# Nanobody substitutions against an inosine/xanthosine triphosphatase

The target is an inosine/xanthosine triphosphatase from Gammaproteobacteria, possibly one domain of it: MHHVVSATTNPAKIQAILQAFDEIFGEGSCHIESVSVESGVPEQPFGSEETRAGARNRVANARIAQPHADFWVAIEAGIDDGSTFSWVVIESADRRGEARSATPAVA

The starting binder is a nanobody (VHH): QVQLQESGGGLVAAGGSLRLSCAASGNIFRILNMGWYRQAPGKERELVASIATDGRTKYADSVKGRFTISRDNAKNTVYLAMASLKPEDTAVYYCAAILIIGYNPDTNIKKAKMYWGQGTQVTVSS

Co-folded model of the target and the binder:
């Protein structure tokens, strides 16, 4: 059983995180909880760097708030000259992964 | 409700050392997870190190092996020992405390509260 902390509280984003972890580790192998934390950037980040900083901050803050987990994950949506996108940041004990993607479909 | 006061910053030559202190007010220090953040001019604030109530620590890659975070519950104080300082470490260093203050069972969301100090300047001259 893997313990996943989402620093993102939007239900669609939480579901996307759970689905991704289910594909990697198998259905039913993960427990997800959410922690509402500060991003340290505006609610609507502008540009790729500000959006990535927000996602990084959410993961860092969630990890401090809930240090006893296997993974910490954040998805921060941003706008770049009329286009929408997201940064995803994932941490485990000794590693961090980051990726930029198109904004996930909203349910 | 929690107040944090940093001290120990200053000017130091490259290769030198400093120890930052963060004193916390109030009687809840033992349940606070603590961290040090820094912000250089023109850059976003970043986590440098954190220490949980059980002593578990985490460090940014840029400071691993050079910085050590510790806490003293008797003194309600967290420390950042900085060694082998580089000009790139020049920043305002902020102490932060994080506490889970709520839980919404309908959404399964916990709420974290952050408390921030005023910051202390560290300047590393080349």
């Amino acid at each position: 059983m893997h313990h996943v902390v989402s620093a993102t509280t939007n239900p669609a984003k939480i579901q996307a995180i759970l689905q991704a972890f289910d594909e990697i580790f198998g259905e039913g192998s993960c427990h997800i909880e959410s922690v509402s934390v500060e991003s340290g950037v505006p609610e609507q980040p502008f540009g790729s760097e500000e959006t990535r900083a927000g996602a990084r901050n959410r993961v860092a803050n969630a990890r401090i708030a809930q240090p006893h987990a296997d993974f910490w994950v954040a998805i921060e949506a941003g706008i770049d000259d009329g286009s929408t996108f997201s940064w995803v940041v994932i941490e485990s004990a000794d590693r961090r992964g980051e990726a930029r993607s198109a904004t996930p479909a909203v349910a | 409700q929690v107040q944090l006061q940093e001290s120990g910053g200053g000017l130091v030559a490259a290769g030198g050392s400093l120890r930052l202190s963060c004193a916390a007010s109030g009687n809840i220090f033992r349940i606070l997870n603590m961290g040090w953040y820094r912000q250089a001019p023109g850059k976003e604030r970043e986590l440098v190190a954190s220490i949980a109530t059980d002593g578990r620590t985490k460090y940014a890659d840029s400071v691993k092996g050079r910085f050590t975070i510790s806490r003293d519950n008797a003194k309600n104080t967290v420390y950042l020992a900085m060694a082998s300082l580089k000009p790139e470490d020049t920043a305002v260093y902020y102490c932060a405390a994080i506490l889970i203050i709520g839980y919404n069972p309908d959404t399964n969301i916990k709420k974290a509260k952050m408390y921030w100090g005023q910051g202390t300047q560290v300047t590393v001259s080349s």

The site centers on a helical stretch of the target that includes A60, N61, I64 and A65. Around it lie the strand S34 to S36 and loop residues such as T9, E38, P67 and H68. Numbering runs sequentially along each chain and follows no antibody scheme.

All structures and binding effects here are computed, not measured. Each trial alters the working design, meaning the best binder so far, and is compared with it.

## Trial 1: I109P

Q: Binder I109, in CDR3, rests against target T9. What does I109P do?

A: Predicted binding is much weaker, and the substitution is dropped. The variant cannot be placed reliably on the target. Proline may distort the backbone just before binder K110 and A112, which pair with the target strand.

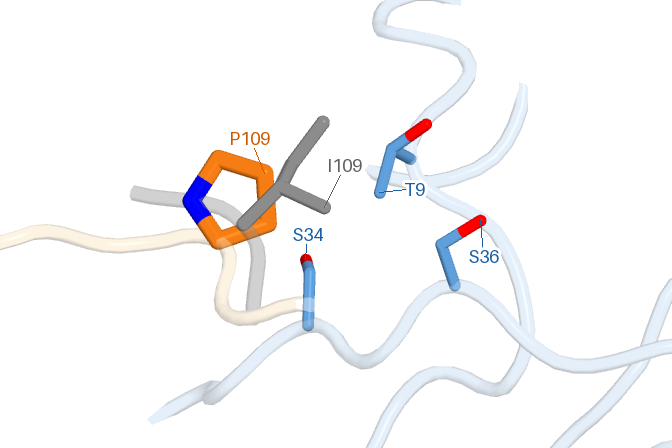
I109P near target T9, S34 and S36, with the old side chain gray, the new one orange and target residues blue. Each close-up shows one of several predicted models, with close polar atoms joined by dashes; a bond that most other predictions lack is treated as absent in the text.

## Trial 2: I98L

Q: Binder I98, in CDR3, lies against target N61, I64 and A65. How does I98L fare?

A: It comes out behind in the prediction, so I98 stays. No dependable binding arrangement emerges. Leucine matches isoleucine in size but branches farther from the backbone, suggesting that shape matters against this helix.

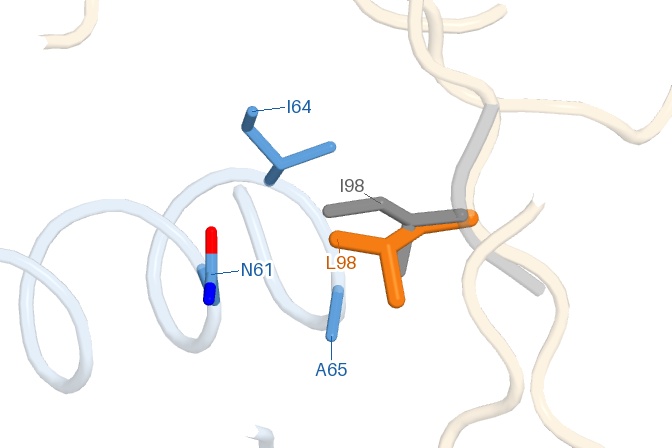
I98L beside target N61, I64 and A65.

## Trial 3: R56Y

Q: Binder R56, in CDR2, touches target H68 and hydrogen-bonds to it and to the backbone of target P67. What follows from R56Y?

A: The substitution is predicted to be harmless but brings no gain, and it is not kept. Tyrosine lies against P67 and H68 without either hydrogen bond. Elsewhere, binder E44 gains a salt bridge with the target's own R56. The lost bonds may be dispensable, or offset by the new contacts.

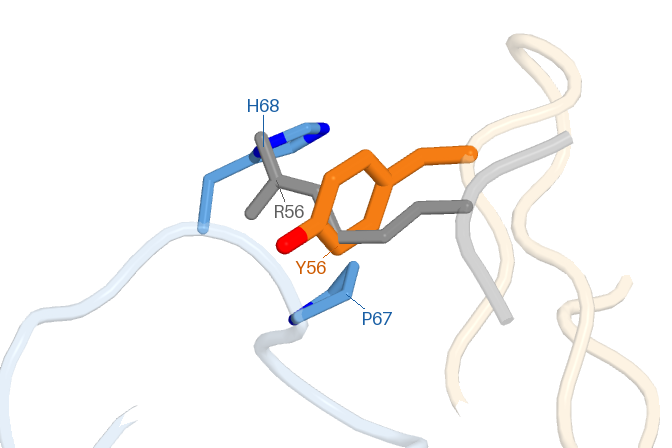
R56Y beside target P67 and H68.

## Trial 4: M114S

Q: Binder M114, in CDR3, leans on target E38 and N61. What is the effect of M114S?

A: Predicted affinity increases, and M114S enters the working design. Serine still touches N61 and hydrogen-bonds to E38 through both side chain and backbone. The binder shifts: its N33 gains a hydrogen bond to the backbone of target A65, and its Y37 trades one with target N61 for one with the backbone of A60. A small polar residue probably suits this polar spot and lets the binder settle differently.

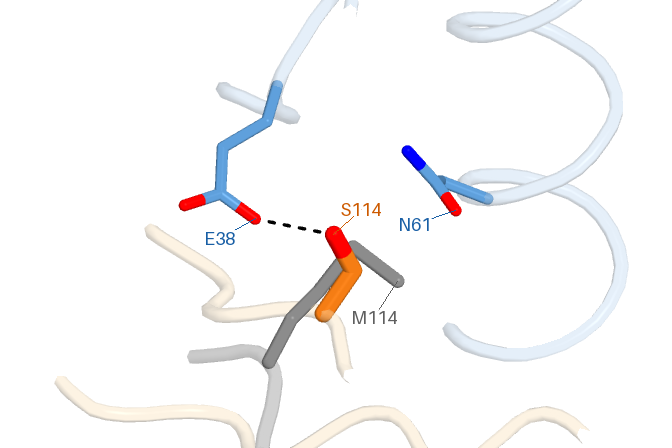
M114S beside target E38 and N61.

## Trial 5: N33I

Q: Binder N33, in CDR1, touches target I64 and hydrogen-bonds to the backbone of I64 and A65. How does N33I compare?

A: It falls far behind in the prediction and is discarded. Its placement on the target is uncertain. Isoleucine's side chain cannot hydrogen-bond, so it likely leaves backbone groups at the helix end without a partner.

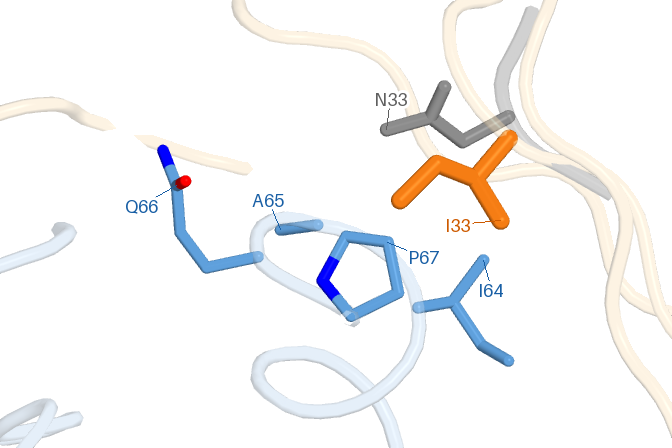
N33I, laid onto the earlier design's pose, with target I64, A65, Q66 and P67.

## Trial 6: S114R

Q: Binder S114 hydrogen-bonds to target E38 and touches N61. What happens with S114R?

A: Predicted affinity decreases sharply, so serine stays. The variant has no trustworthy pose. Although arginine could in principle pair with E38, its long, charged side chain may be hard to fit against the helix.

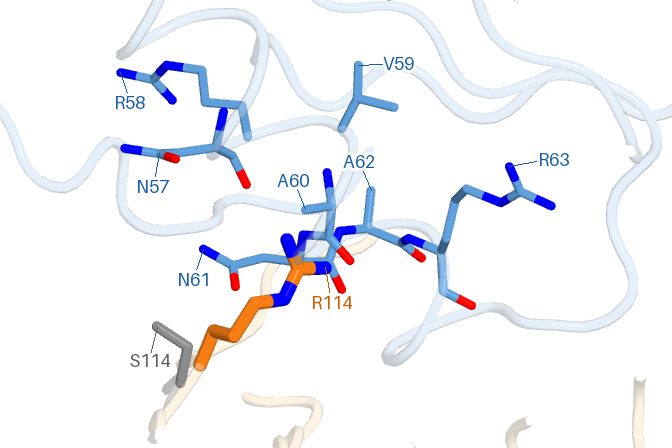
S114R, laid onto the earlier design's pose, with target residues N57 through R63.

## Trial 7: K111S and S114R

Q: In CDR3, binder K111 grazes target S36, while S114 bonds to target E38 and touches N61. What do K111S and S114R do together?

A: The pair is predicted to be very harmful, and neither is kept. Again the complex is poorly defined. S114R alone causes a large loss, so this shows only that K111S does not rescue it.

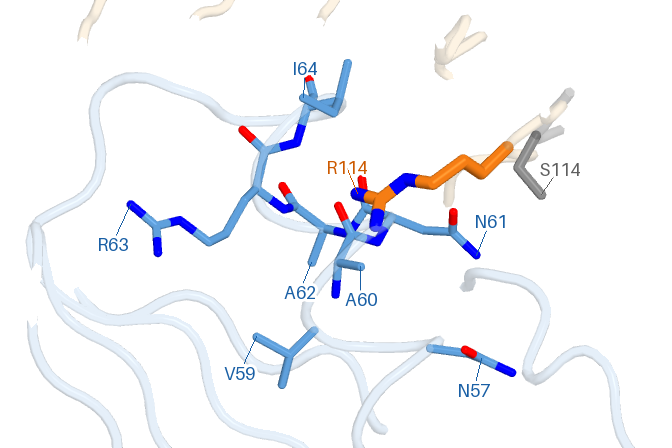
S114R from this pair, laid onto the earlier design's pose, with target N57 and V59 through I64.

## Trial 8: N108E

Q: Binder N108, in CDR3, has only glancing contact with target S34. Does N108E change anything?

A: Predicted binding is about the same, and N108 stays. Glutamate also just brushes S34. The position probably lies too far toward the rim for the added charge to matter.

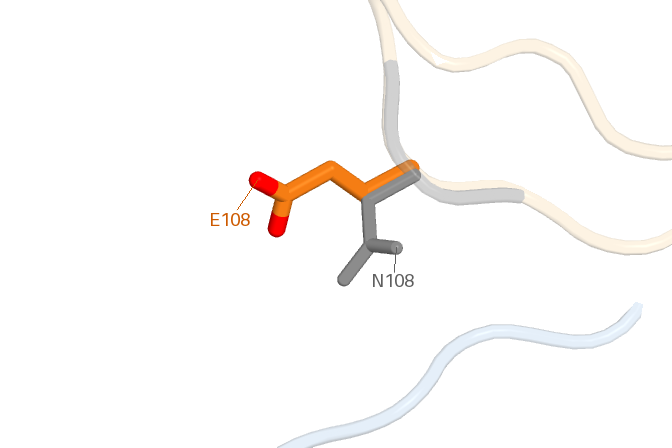
N108E, with no target residue close enough to be drawn.

## Trial 9: I98Q

Q: Binder I98 sits against target N61, I64 and A65. What comes of I98Q?

A: Predicted binding is far weaker, and the substitution is set aside. No reliable pose is found. Glutamine is longer, more flexible and polar, probably a poor match for the nonpolar side chains of I64 and A65.

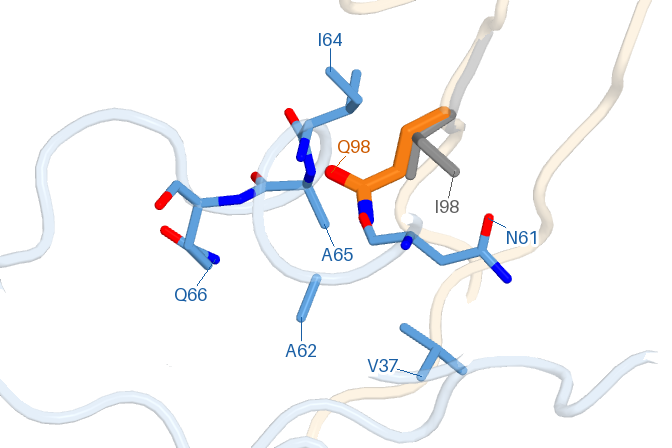
I98Q, laid onto the earlier design's pose, with target V37, N61, A62, I64, A65 and Q66.

## Trial 10: I109N

Q: In the working design, binder I109 contacts target T9 and S34. How does I109N fare?

A: It is predicted to be harmful, so isoleucine remains. Asparagine keeps the T9 contact and forms a hydrogen bond to S34. That bond apparently does not repay the loss of nonpolar surface, perhaps because water can satisfy the same groups.

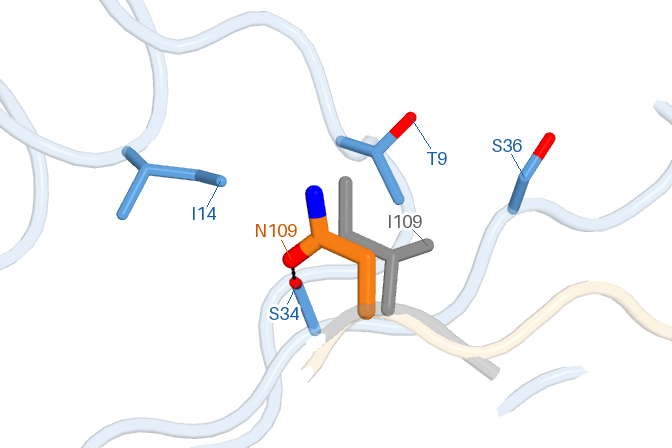
I109N near target T9, I14, S34 and S36.

## Trial 11: R56K

Q: Binder R56 now simply rests against target H68. What does R56K do?

A: The prediction is essentially unchanged, and the substitution is not adopted. Lysine touches H68 too, while binder E44 loses a contact with target R56. Together with the tyrosine result, this suggests that binder position 56 accepts several sizeable side chains.

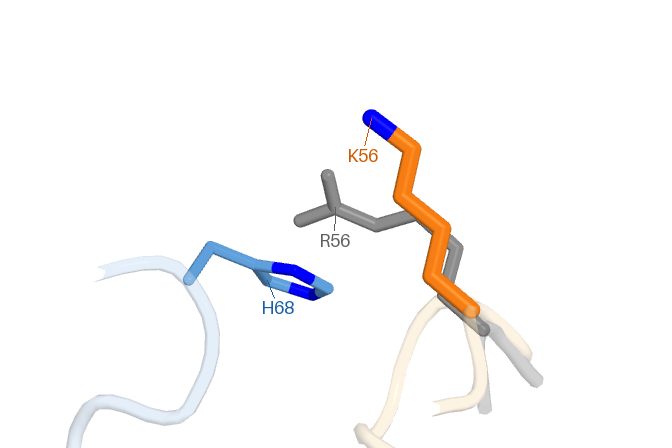
R56K beside target H68.

## Trial 12: R56S and A96G

Q: Binder R56 contacts target H68, and binder A96, in CDR3, skims target I64. What is the result of R56S with A96G?

A: Predicted affinity decreases greatly, and both are dropped. Serine hardly reaches H68, and glycine makes no steady target contact. Binder D61 also loses a hydrogen bond to target D94, and binder K113 its contact with target E38. Reduced contact at position 56 or a looser CDR3 base could be responsible, but the two cannot be separated.

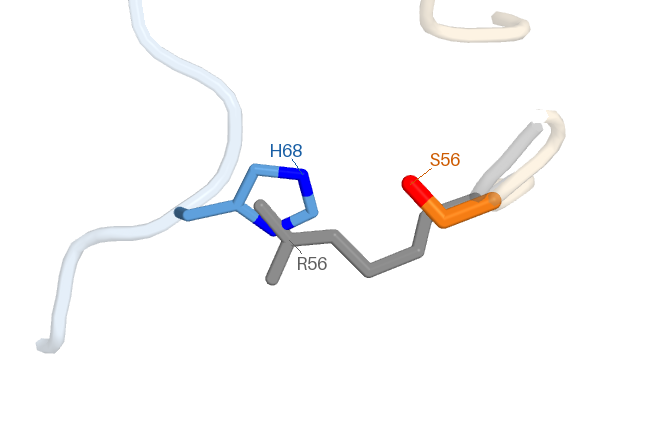
R56S beside target H68, with the old binder laid onto the new pose.

## Trial 13: S114P

Q: Binder S114 touches target N61 and bonds to E38 through both backbone and side chain. How does S114P compare?

A: It comes out far behind in the prediction, and S114 stays. The binding arrangement is left in doubt. Proline has neither a hydroxyl nor a backbone NH, so it probably cannot reproduce the bonds to E38.

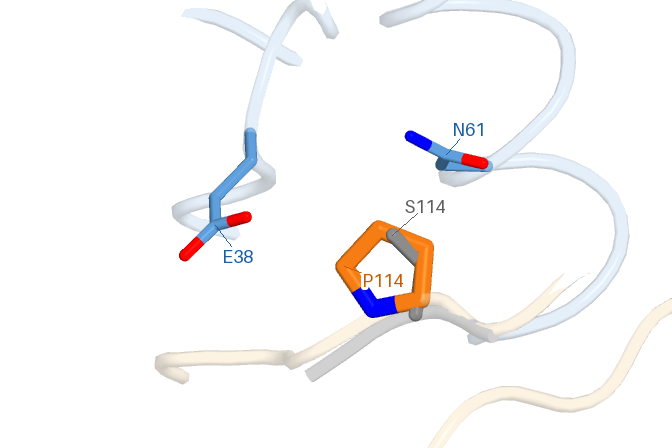
S114P beside target E38 and N61.

## Trial 14: I98V

Q: Binder I98 meets target N61, I64 and A65. What is the effect of I98V?

A: Predicted binding is stronger, and I98V joins M114S in the working design. Valine keeps all three contacts. Binder S114 gains a hydrogen bond to target N61 and binder K110 a contact with target E33, while binder K113 loses touch with target E38. Valine retains isoleucine's branching next to the backbone with one carbon fewer, which may ease a tight fit.

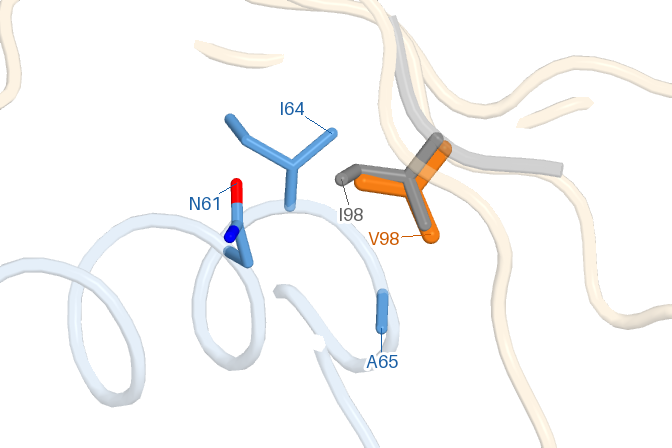
I98V beside target N61, I64 and A65.

## Trial 15: K58L and I100K

Q: Binder K58, in CDR2, lies against target H68, and binder I100, in CDR3, grazes target A65. What do K58L and I100K do together?

A: The pair comes out behind in the prediction and is not kept. Leucine maintains the H68 contact, and lysine only brushes target A65 and Q66. Binder D61 loses its contacts with target D94, and binder V98 its contact with target N61. The local contacts do not explain the loss, and neither substitution can be singled out.

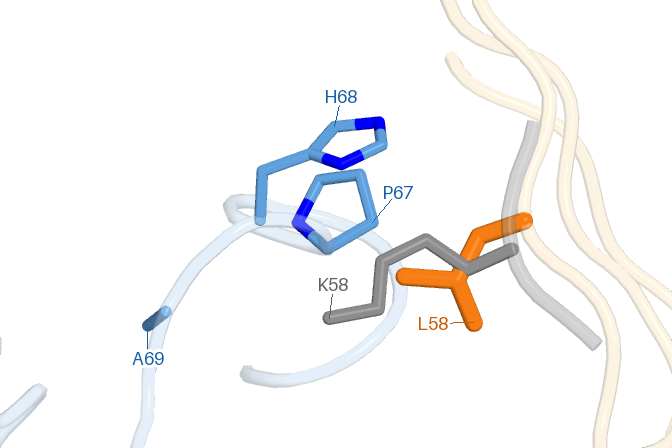
K58L near target P67, H68 and A69.

## Trial 16: V98F

Q: Binder V98 fits against target N61, I64 and A65. What follows from V98F?

A: The substitution is predicted to be very harmful, so valine stays. Phenylalanine touches the same three residues, but binder R45 loses hydrogen bonds to target N57 and R96, and binder K58 loses contact with target H68. The bulky ring may prop the two surfaces apart.

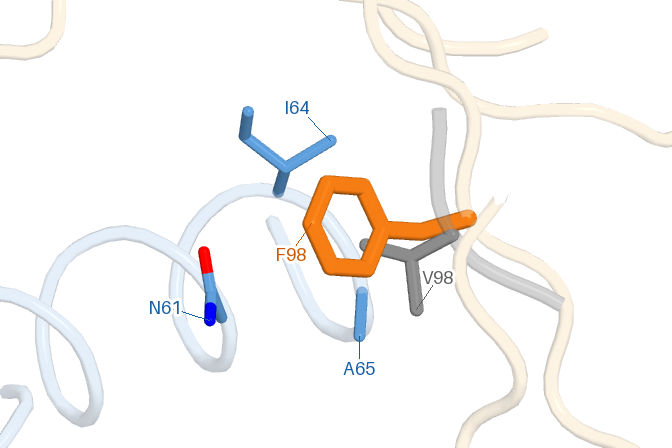
V98F beside target N61, I64 and A65.

## Trial 17: A96Q and A112L

Q: Binder A96 lightly touches target I64, and binder A112, in CDR3, pairs backbone to backbone with target S36. How do A96Q and A112L fare together?

A: Predicted affinity decreases steeply, and both are discarded. Leucine keeps the S36 pairing and reaches target V35 and A65, while glutamine hydrogen-bonds to the backbone of I64. The binder shifts, and CDR2 gains contacts with target P67 and H68. However, binder N33 loses its hold on I64, and binder Y37 its bond to target A60. Glutamine may displace N33, though neither substitution is tested alone.

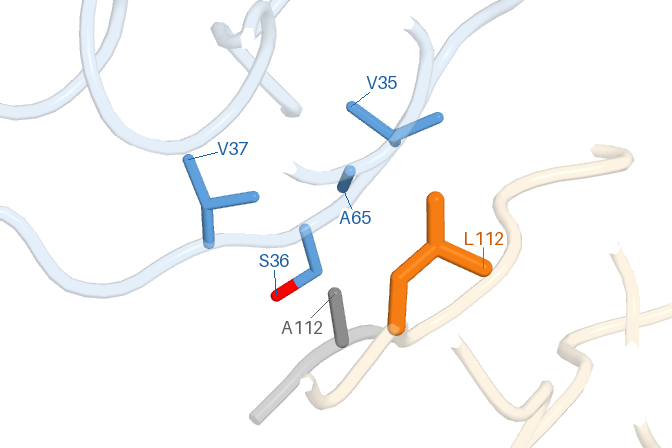
A112L near target V35, S36, V37 and A65.

## Trial 18: G35A and A112F

Q: Binder G35, in CDR1, scarcely contacts target I64, and binder A112 makes its backbone pairing with target S36. What comes of G35A with A112F?

A: The pair is predicted to be helpful, and both enter the working design. Alanine sits against I64, while phenylalanine keeps the S36 pairing and nestles among target V35, V37 and A65. Binder I109, K111 and K113 gain contacts with target V35, S36 and E38, respectively. Binder K110 loses its salt bridge with target E33, and binder V98 its contact with target N61. Better nonpolar filling plausibly outweighs these losses, but each substitution's share is unknown.

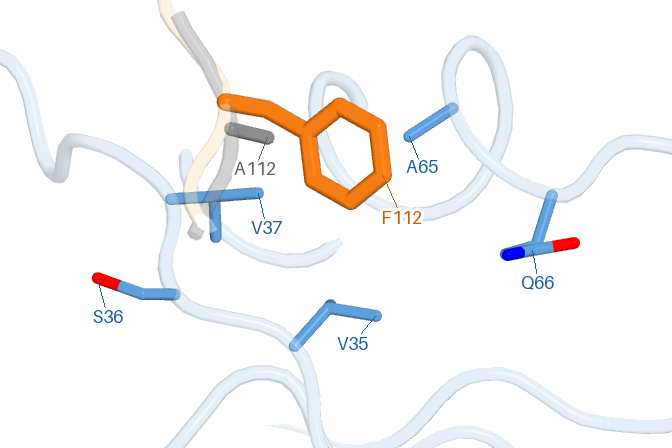
A112F near target V35, S36, V37, A65 and Q66.

## Trial 19: V98Y

Q: Binder V98 now contacts target I64 and A65. What does V98Y do?

A: Predicted binding is much weaker, and valine remains. The variant finds no convincing pose. As with phenylalanine, an aromatic ring seems too large for the space against the helix.

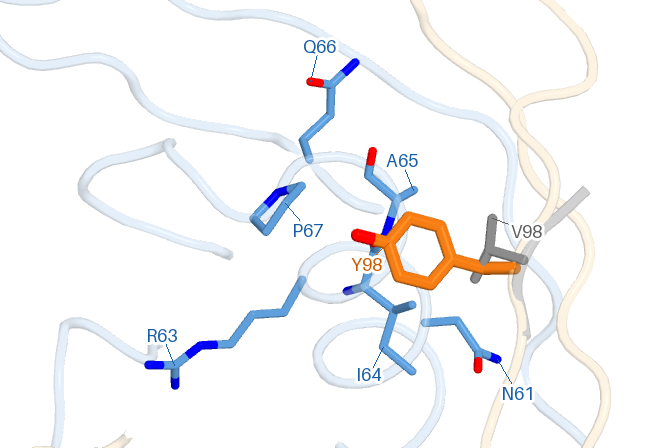
V98Y, laid onto the earlier design's pose, with target N61 and R63 through P67.

## The overall best design

The best design carries G35A, I98V, A112F and M114S. It comes out far ahead of the starting nanobody in the prediction, and its interface is modelled with confidence.

Its sequence is: QVQLQESGGGLVAAGGSLRLSCAASGNIFRILNMAWYRQAPGKERELVASIATDGRTKYADSVKGRFTISRDNAKNTVYLAMASLKPEDTAVYYCAAVLIIGYNPDTNIKKFKSYWGQGTQVTVSS

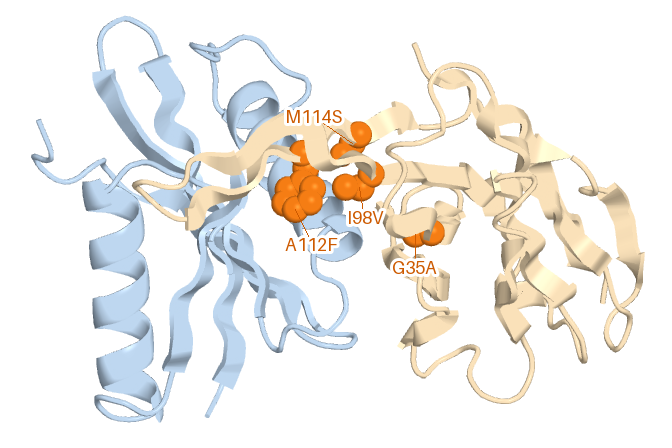
The whole final complex, with the target pale blue, the binder pale orange and side chains that differ from the start as orange spheres.

## What this target wants from a binder

The predictions favor a close, largely nonpolar fit around target I64 and A65. Binder position 98 does best with small, beta-branched valine, followed by isoleucine. Binder N33 supplies hydrogen bonds to the target backbone there. Framework residues Y37 and W116 also cover target A60 and I64, and framework E44 forms salt bridges with target R56 and R96, though none of these three is varied.

Along the target strand, the predictions favor backbone pairing of binder positions 110 and 112 with S36, and nonpolar isoleucine at 109. Phenylalanine at 112, against target V35, V37 and A65, and alanine at 35, against I64, are supported as a pair. Position 114 does best with serine, small and able to hydrogen-bond to target E38 and N61. At the rim, binder position 108 tolerates glutamate, and position 56 tolerates tyrosine or lysine.

The predictions argue against leucine, glutamine or aromatic rings at binder position 98, isoleucine at 33, proline or asparagine at 109, and arginine or proline at 114. Changes at 96 also warrant caution, although they appear only alongside other substitutions.